Biochemist: The target is antitermination protein Q from Alteromonas, possibly just one domain of it: MKDVNQDTSETETLLNEWGKWARMGLGLNIGRGDSNNVYFINDDMALLIDRLVAELKRDRPLLASIVVMYYRSDYNYPMLANALKIGETKARSLHKSAICWIDGALVGFTLEVNIA

The starting antibody Fv, with its heavy chain (HC) and light chain (LC) each numbered sequentially, is: VH: EVKLVESGGGLGQPGGSLRLSCATSGFRFYKLPMNWARQPPGKALEWLGFINSQLNSDTTEYSASVKGRFTISRDNSQGILYLQMNTLRAEDSATYYCARLSSGALDYWGQGTSVTVSS VL: DVLMTQTPLSLPVSLGDQASISCRFSQSLLGSDNKNNFEWYLQKSGQSPKLLIYKISKRASGVPDRFSGSGSGTDFTLKISRVEAEDLGVYYCFQAVYLPLTFGGGTKLEIK

Computed backbone of the complex, before any changes:
């Protein structure tokens, strides 16, 4: 079994939280009077993901579109396939590639912080 | 093969302190929030607090029952979660569990460590 | 104050019976993008809790299809279509939408 695999499930969890953060807008959730909404992402991390997605868009715009549509706009694979004019199998593959790219960027950031 | 193992339980005295540890393996600890919960003998589970991931600056939230007395912290390089329990009270006697928090679910739990605070 | 009310507290059954456990949260979860962060856990005697159902209705890995979860807003239900001996124990609901995160009071599923 995969004791040391490069499982991206943790990064996908973070991307789900980023999507929720983005849909609620900056600052609005803190201003709700009776709301104690739980967020598992802070503003600094969410803005970092925004920056990573913008970087991804410059080199691989299809992957960036998939990240935004899947996590911010809550698309499923049939919706991605239809909107992007690709097959569902291709959409799943591109989605995995996008998660891996983000995961790699976050690992690099973590290593620089820990070493420095 | 995610594993969580609590330790550090035992007998405490009122007003005293104990520190619980939760050793983790099988996942990238620094990327996920972690939780503490407890269960007094014969009673229901009680949520105590969580600590956010290193990527979210290790921010913490606590239940009212322990806020100001207990502190959650984490060693992200060694994958160890901590619960510092200060100003112990008899009602803190319970089995203490750590659990991994993933998308709002406590998907893996340790086997628990028992704390008894003598009155 | 937030409150999760879980009923019944004790549910005696015969093997093969259907079982239904309910939780009501004092505040509607529909006001949050995290509205689906609602789970069910089973704690068997002498063991730690284990995740059964997450996101209201999704079964965790290895959980048989006789378990089903449903609900929204304030009212949530766990159903077991045909109780087996391995299902006995204490069931807890849990919400991770609003602070404080909240367990229900538990339902002990036990033999008549």
């Amino acid at each position: 079994m995969k004791d040391v695999n490069q499982d991206t499930s943790e990064t996908e969890t973070l991307l789900n939280e980023w999507g929720k953060w983005a849909r609620m807008g900056l600052g609005l959730n803190i201003g709700r009077g009776d709301s104690n909404n739980v967020y598992f992402i802070n503003d600094d991390m969410a803005l970092l993901i925004d920056r990573l997605v913008a970087e991804l868009k410059r080199d691989r715009p299809l992957l960036a579109s998939i990240v935004v549509m899947y996590y911010r706009s809550d698309y499923n694979y049939p919706m991605l396939a239809n909107a992007l004019k690709i097959g569902e199998t291709k959409a799943r593959s591109l989605h995995k590639s996008a998660i891996c790219w983000i995961d790699g960027a976050l690992v690099g950031f973590t290593l620089e912080v820990n070493i420095a | 093969e995610v594993k969580l193992v609590e330790s550090g339980g035992g007998l405490g005295q009122p007003g005293g302190s104990l520190r619980l540890s939760c050793a983790t393996s099988g996942f990238r600890f620094y990327k996920l929030p972690m939780n503490w919960a407890r269960q007094p003998p014969g009673k229901a589970l009680e949520w105590l607090g969580f600590i956010n991931s290193q990527l979210n600056s290790d921010t913490t939230e606590y239940s009212a029952s322990v806020k100001g007395r207990f502190t959650i912290s984490r060693d992200n390089s060694q994958g160890i979660l901590y619960l510092q329990m200060n100003t112990l009270r008899a009602e803190d006697s319970a089995t203490y569990y750590c659990a991994r928090l993933s998308s709002g679910a406590l998907d893996y739990w340790g086997q628990g460590t028992s704390v008894t605070v003598s009155s | 104050d937030v409150l999760m009310t879980q009923t019944p507290l004790s549910l005696p059954v015969s093997l093969g019976d259907q079982a239904s456990i309910s939780c009501r949260f004092s505040q509607s979860l529909l006001g949050s993008d995290n509205k689906n962060n609602f789970e069910w856990y089973l704690q068997k005697s002498g063991q730690s809790p284990k995740l059964l159902i997450y996101k209201i209705s999704k079964r965790a890995s290895g959980v048989p299809d006789r378990f089903s979860g449903s609900g929204s807003g304030t009212d949530f239900t766990l159903k077991i279509s045909r109780v087996e001996a391995e299902d006995l124990g204490v069931y807890y609901c849990f919400q991770a939408v609003y602070l404080p995160l909240t367990f229900g009071g538990g339902t002990k599923l036990e033999i008549k």

Structural biologist: All the structures and binding outcomes here are computed predictions, and none comes from an assay.

Biochemist: The first trial is HC R28F, in CDR-H1. The arginine forms salt bridges with target E10 and D103, and hydrogen bonds with the D7 backbone and, through its own backbone, E10. What is the effect on affinity?

Structural biologist: Predicted affinity decreases. The complex cannot be modelled reliably, so I can't name new contacts, but a neutral ring presumably cannot replace a positive charge between two acids. The starting design remains the current lead.

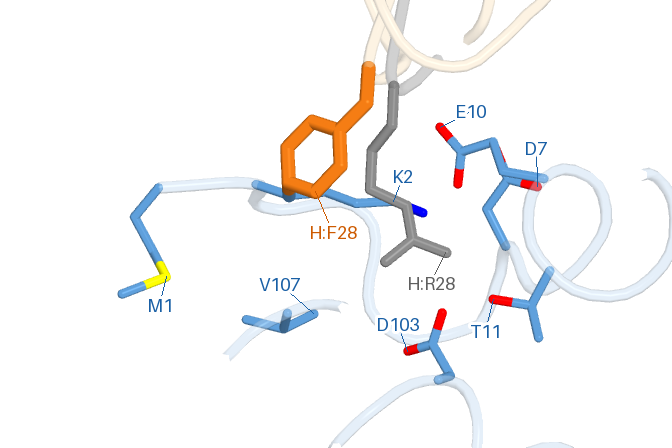
HC R28F near target D7, E10 and D103, with the old side chain gray, the new one orange and target residues blue. Throughout, dashed lines are the polar contacts of just the one model drawn; a bond that most other predictions lack is treated as absent in the text.

Biochemist: HC P33, in the same loop, rests against target F40. Does P33D leave binding unchanged?

Structural biologist: No, predicted binding drops sharply, and the mutation is discarded. The binder's placement is uncertain. Aspartate probably suits an aromatic neighbor poorly, and losing proline may also loosen the loop.

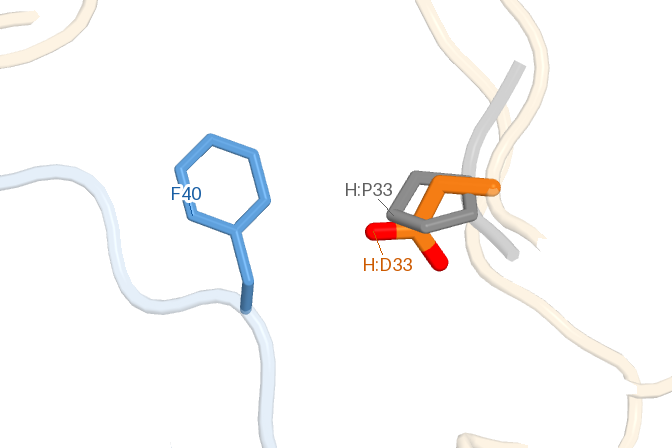
HC P33D beside target F40.

Biochemist: HC S102, in CDR-H3, only grazes target T13. With S102D, would the binder hold on more firmly?

Structural biologist: No, about as firmly as before in the prediction, so serine stays. The aspartate lies against T13 and hydrogen-bonds to it, but that gain may merely repay the cost of taking a charge partly out of water.

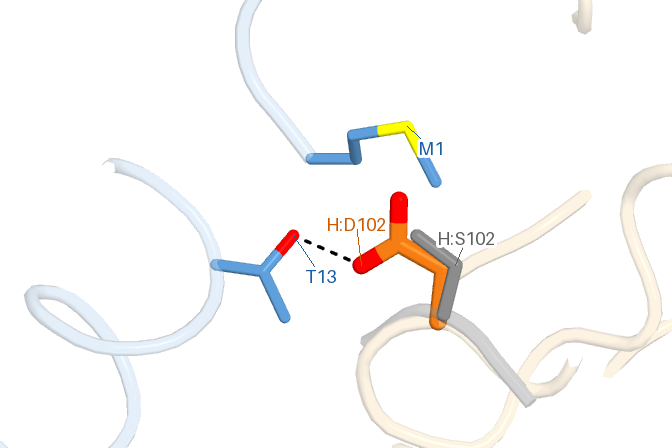
HC S102D near target T13.

Biochemist: HC R28G removes the side chain that pairs with target E10 and D103. Which way does binding move?

Structural biologist: Downward: predicted binding deteriorates, and we keep arginine. Again there is no trustworthy structure. Since both a large ring and glycine lose ground, the likely problem is the missing arginine chemistry, more than the replacement's size.

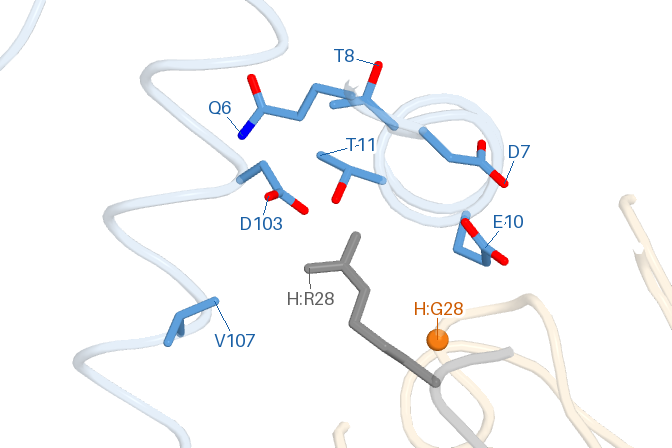
HC R28G near target D7, E10 and D103.

Biochemist: HC K31, in CDR-H1, lies against target E10, hydrogen-bonds to T11 and forms a salt bridge with D103. How does K31M affect affinity?

Structural biologist: Predicted affinity increases, making this the current lead. Methionine gives up both polar interactions and packs against E10 and T11. Perhaps this spot favors a flexible nonpolar chain, which is cheaper to bury than lysine, while HC R28 still supplies target D103 with a partner.

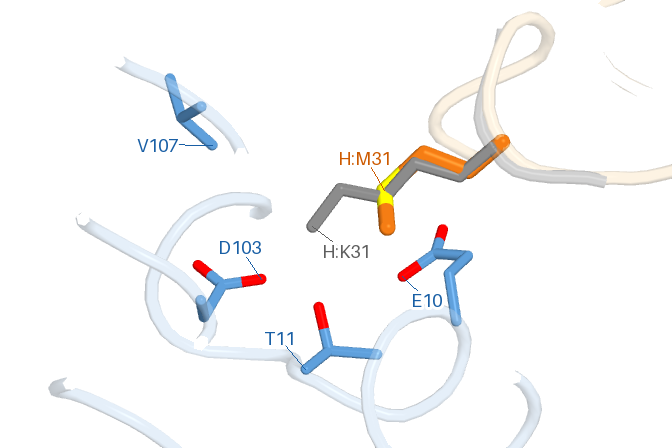
HC K31M among target E10, T11, D103 and V107.

Biochemist: HC L55, in CDR-H2, contacts target M45. Is binding the same with L55V?

Structural biologist: Yes, essentially unchanged in the prediction, and leucine stays. Valine touches both L14 and M45, suggesting that either branched hydrocarbon can serve this hydrophobic patch.

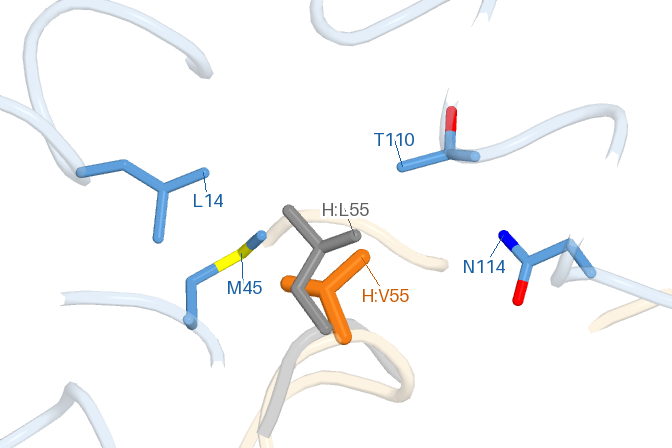
HC L55V near target L14 and M45.

Biochemist: HC F27, in CDR-H1, makes only marginal contact with target E10. Would F27R give a firmer hold?

Structural biologist: No, the predicted hold is weaker, so it is dropped. R27 hydrogen-bonds to the target D7 backbone and pairs with D103, while HC R100 gains a salt bridge with E10. However, HC R28 loses its salt bridge and backbone hydrogen bond to E10, and LC L101 loses contact with target V38. The extra arginine seems to disturb a better arrangement.

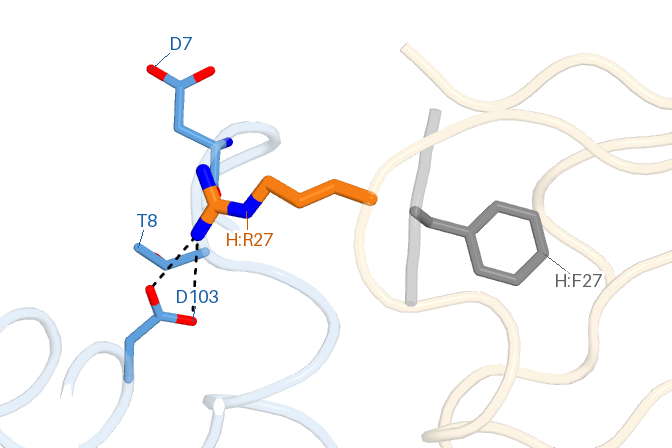
HC F27R near target D7, T8 and D103, with the old binder laid onto the new pose.

Biochemist: Now HC R28G is tried with M31 present. The arginine retains its bonds to target D7, E10 and D103, and also packs against E10. What is the direction of any change?

Structural biologist: Steeply downward, by prediction, so it is rejected. No dependable binding arrangement emerges. With K31 gone, removing R28 leaves neither of the original partners for target D103, which could explain the larger loss.

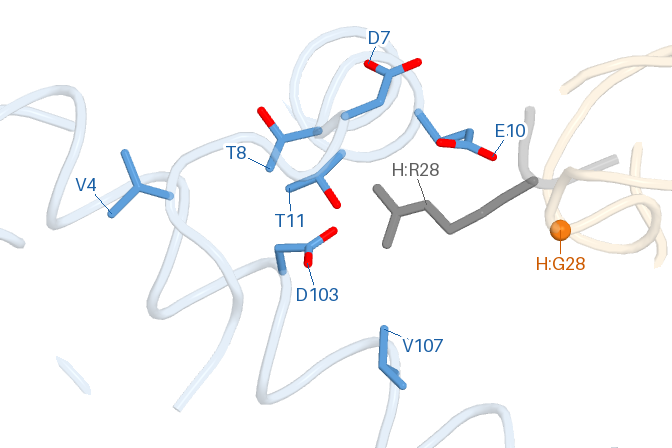
HC R28G near target D7, E10, T11 and D103.

Biochemist: This trial combines HC F27L with LC D33Y, in CDR-L1. F27 skims target E10, and D33 sits against target M24. What happens to affinity?

Structural biologist: There is no discernible predicted effect, and neither mutation is kept. L27 still only skims E10, while Y33 spreads over target K20, M24, I30 and Y39. HC R100 gains a salt bridge with E10, and HC R28 stops packing against it. Gains and losses may cancel, but the pair doesn't reveal what either mutation does alone.

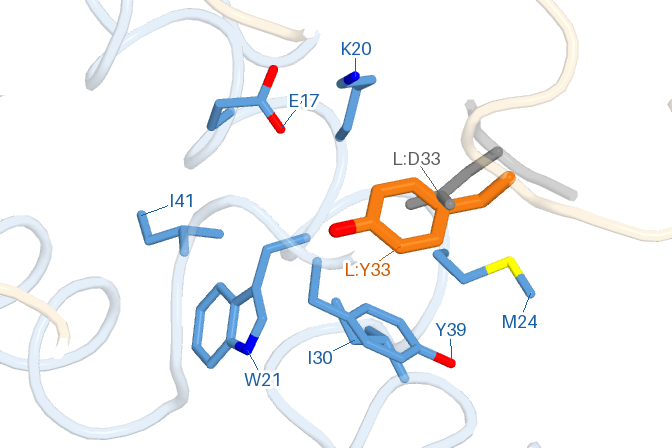
LC D33Y near target K20, M24, I30 and Y39.

Biochemist: LC Y98, in CDR-L3, packs against target loop residues N36 and N37. Does Y98F leave binding as it is?

Structural biologist: No, predicted binding goes up, and F98 joins the current lead. The ring touches the same two residues, so the contacts don't explain the gain. Possibly the hydroxyl was shedding water without finding a partner.

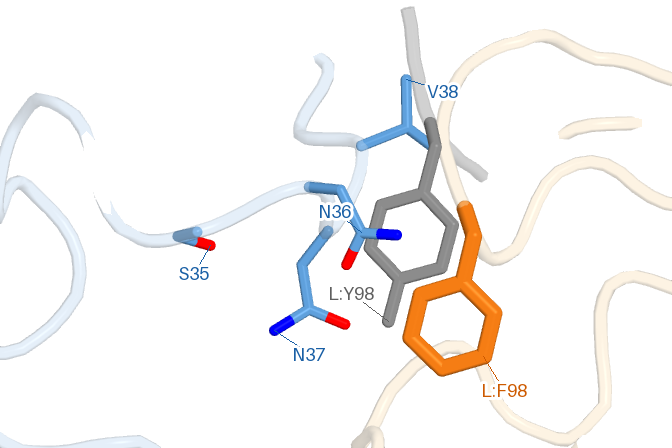
LC Y98F beside target N36 and N37.

Biochemist: LC N34, in CDR-L1, hydrogen-bonds to target K20 and the V38 backbone. Would the binder grip more firmly with N34M?

Structural biologist: Yes, more firmly according to the prediction, so it is carried forward. Yet methionine makes no consistent target contact, and LC F98 loses touch with target N36. The contacts offer no explanation, and a change in how the loop settles is only a guess.

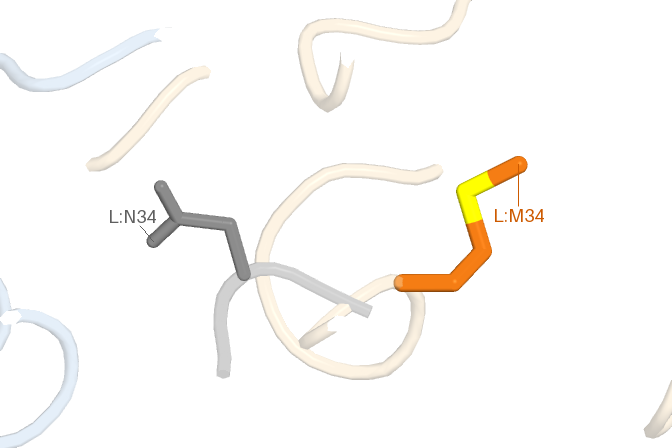
LC N34M, with the old binder laid onto the new pose and no target residue close enough to draw.

Biochemist: HC N52, in CDR-H2, packs against target F40 and, in the current lead, hydrogen-bonds to its backbone. Which way does N52R shift binding?

Structural biologist: Neither way in the prediction, so asparagine remains. Arginine keeps the F40 packing and bonds to the Y39 backbone instead, which looks like an even exchange.

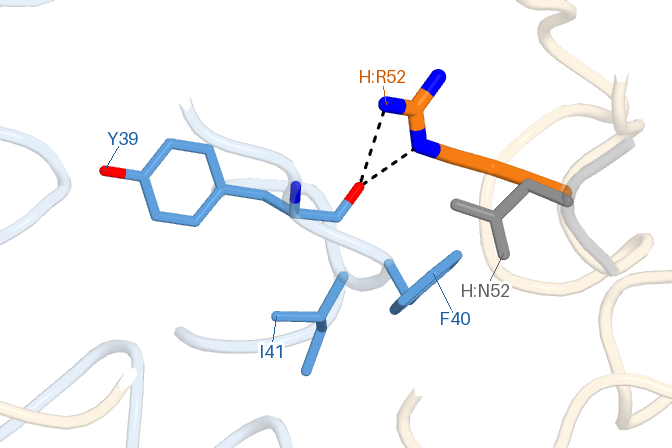
HC N52R near target Y39, F40 and I41.

Biochemist: LC K58, in CDR-L2, has no lasting contact with the target. What does K58N do to affinity?

Structural biologist: Predicted affinity is about the same, and lysine stays. Asparagine doesn't engage the target either, and although LC F98 regains contact with target N36, this position probably sits too far away to matter much.

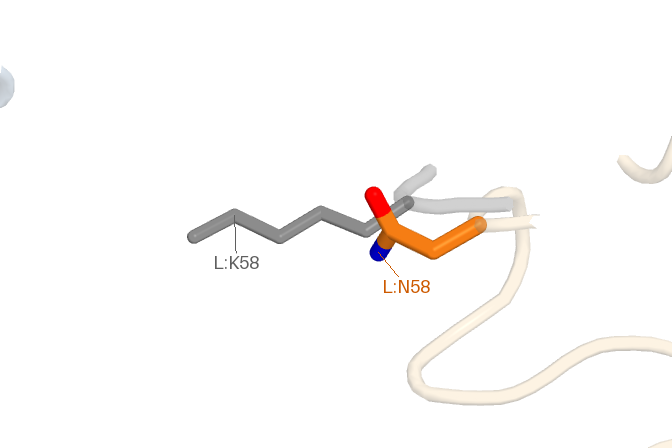
LC K58N, with no target residue close enough to draw.

Biochemist: Take HC S102F and S103D together, in CDR-H3. S102 now hydrogen-bonds to target T13, while S103 only brushes T13, N16 and E17. Is binding unchanged?

Structural biologist: No, predicted binding rises, and both are kept. F102 trades the hydrogen bond for packing on target S9 and T13, while HC D103 packs on T13 and hydrogen-bonds to N16. Fuller coverage of this helix plausibly helps, though neither mutation can be credited alone.

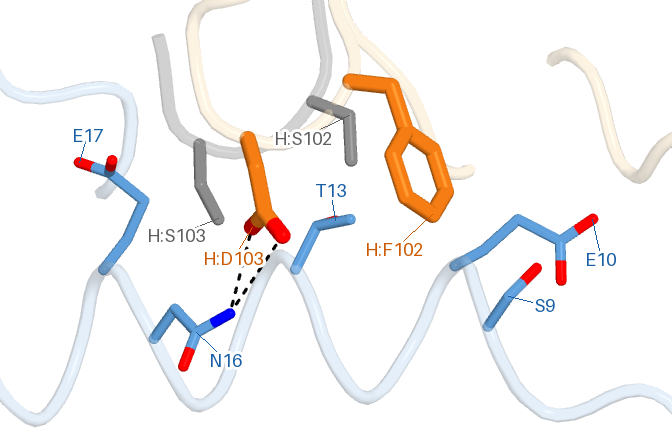
HC S102F and S103D near target S9, T13 and N16.

Biochemist: Which design is best overall?

Structural biologist: The one carrying HC K31M, S102F and S103D with LC N34M and Y98F. It is predicted to bind far better than the start, with a confidently modelled interface: VH: EVKLVESGGGLGQPGGSLRLSCATSGFRFYMLPMNWARQPPGKALEWLGFINSQLNSDTTEYSASVKGRFTISRDNSQGILYLQMNTLRAEDSATYYCARLFDGALDYWGQGTSVTVSS VL: DVLMTQTPLSLPVSLGDQASISCRFSQSLLGSDMKNNFEWYLQKSGQSPKLLIYKISKRASGVPDRFSGSGSGTDFTLKISRVEAEDLGVYYCFQAVFLPLTFGGGTKLEIK

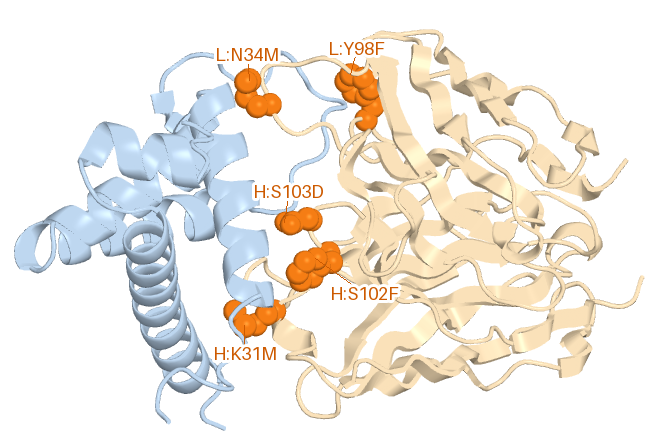
The whole final complex, with the target pale blue, the binder pale orange and side chains that differ from the start as orange spheres.

Biochemist: So what does this target want from a binder?

Structural biologist: The predictions favor arginine at HC 28, bridging target E10 and D103, with methionine at HC 31 against E10 and T11. Further along that helix, they favor phenylalanine and aspartate together at HC 102 and 103, covering S9, T13 and N16.

The target loop from N36 to N42 is the other main anchor. HC P33, F50 and L101 pack on its F40, HC N56 hydrogen-bonds to its backbone, and LC V97 and L99 add backbone-to-backbone bonds. Of these, only P33 is probed by a mutation. LC 98 prefers phenylalanine to tyrosine, and LC 34 prefers methionine to asparagine for unclear reasons. HC 55 accepts leucine or valine, and HC 52 asparagine or arginine.

The predictions argue against replacing HC R28, adding a second arginine at HC 27, or putting an acid at HC 33 beside target F40. They also caution against judging by polar bonds alone, since several favored mutations give them up.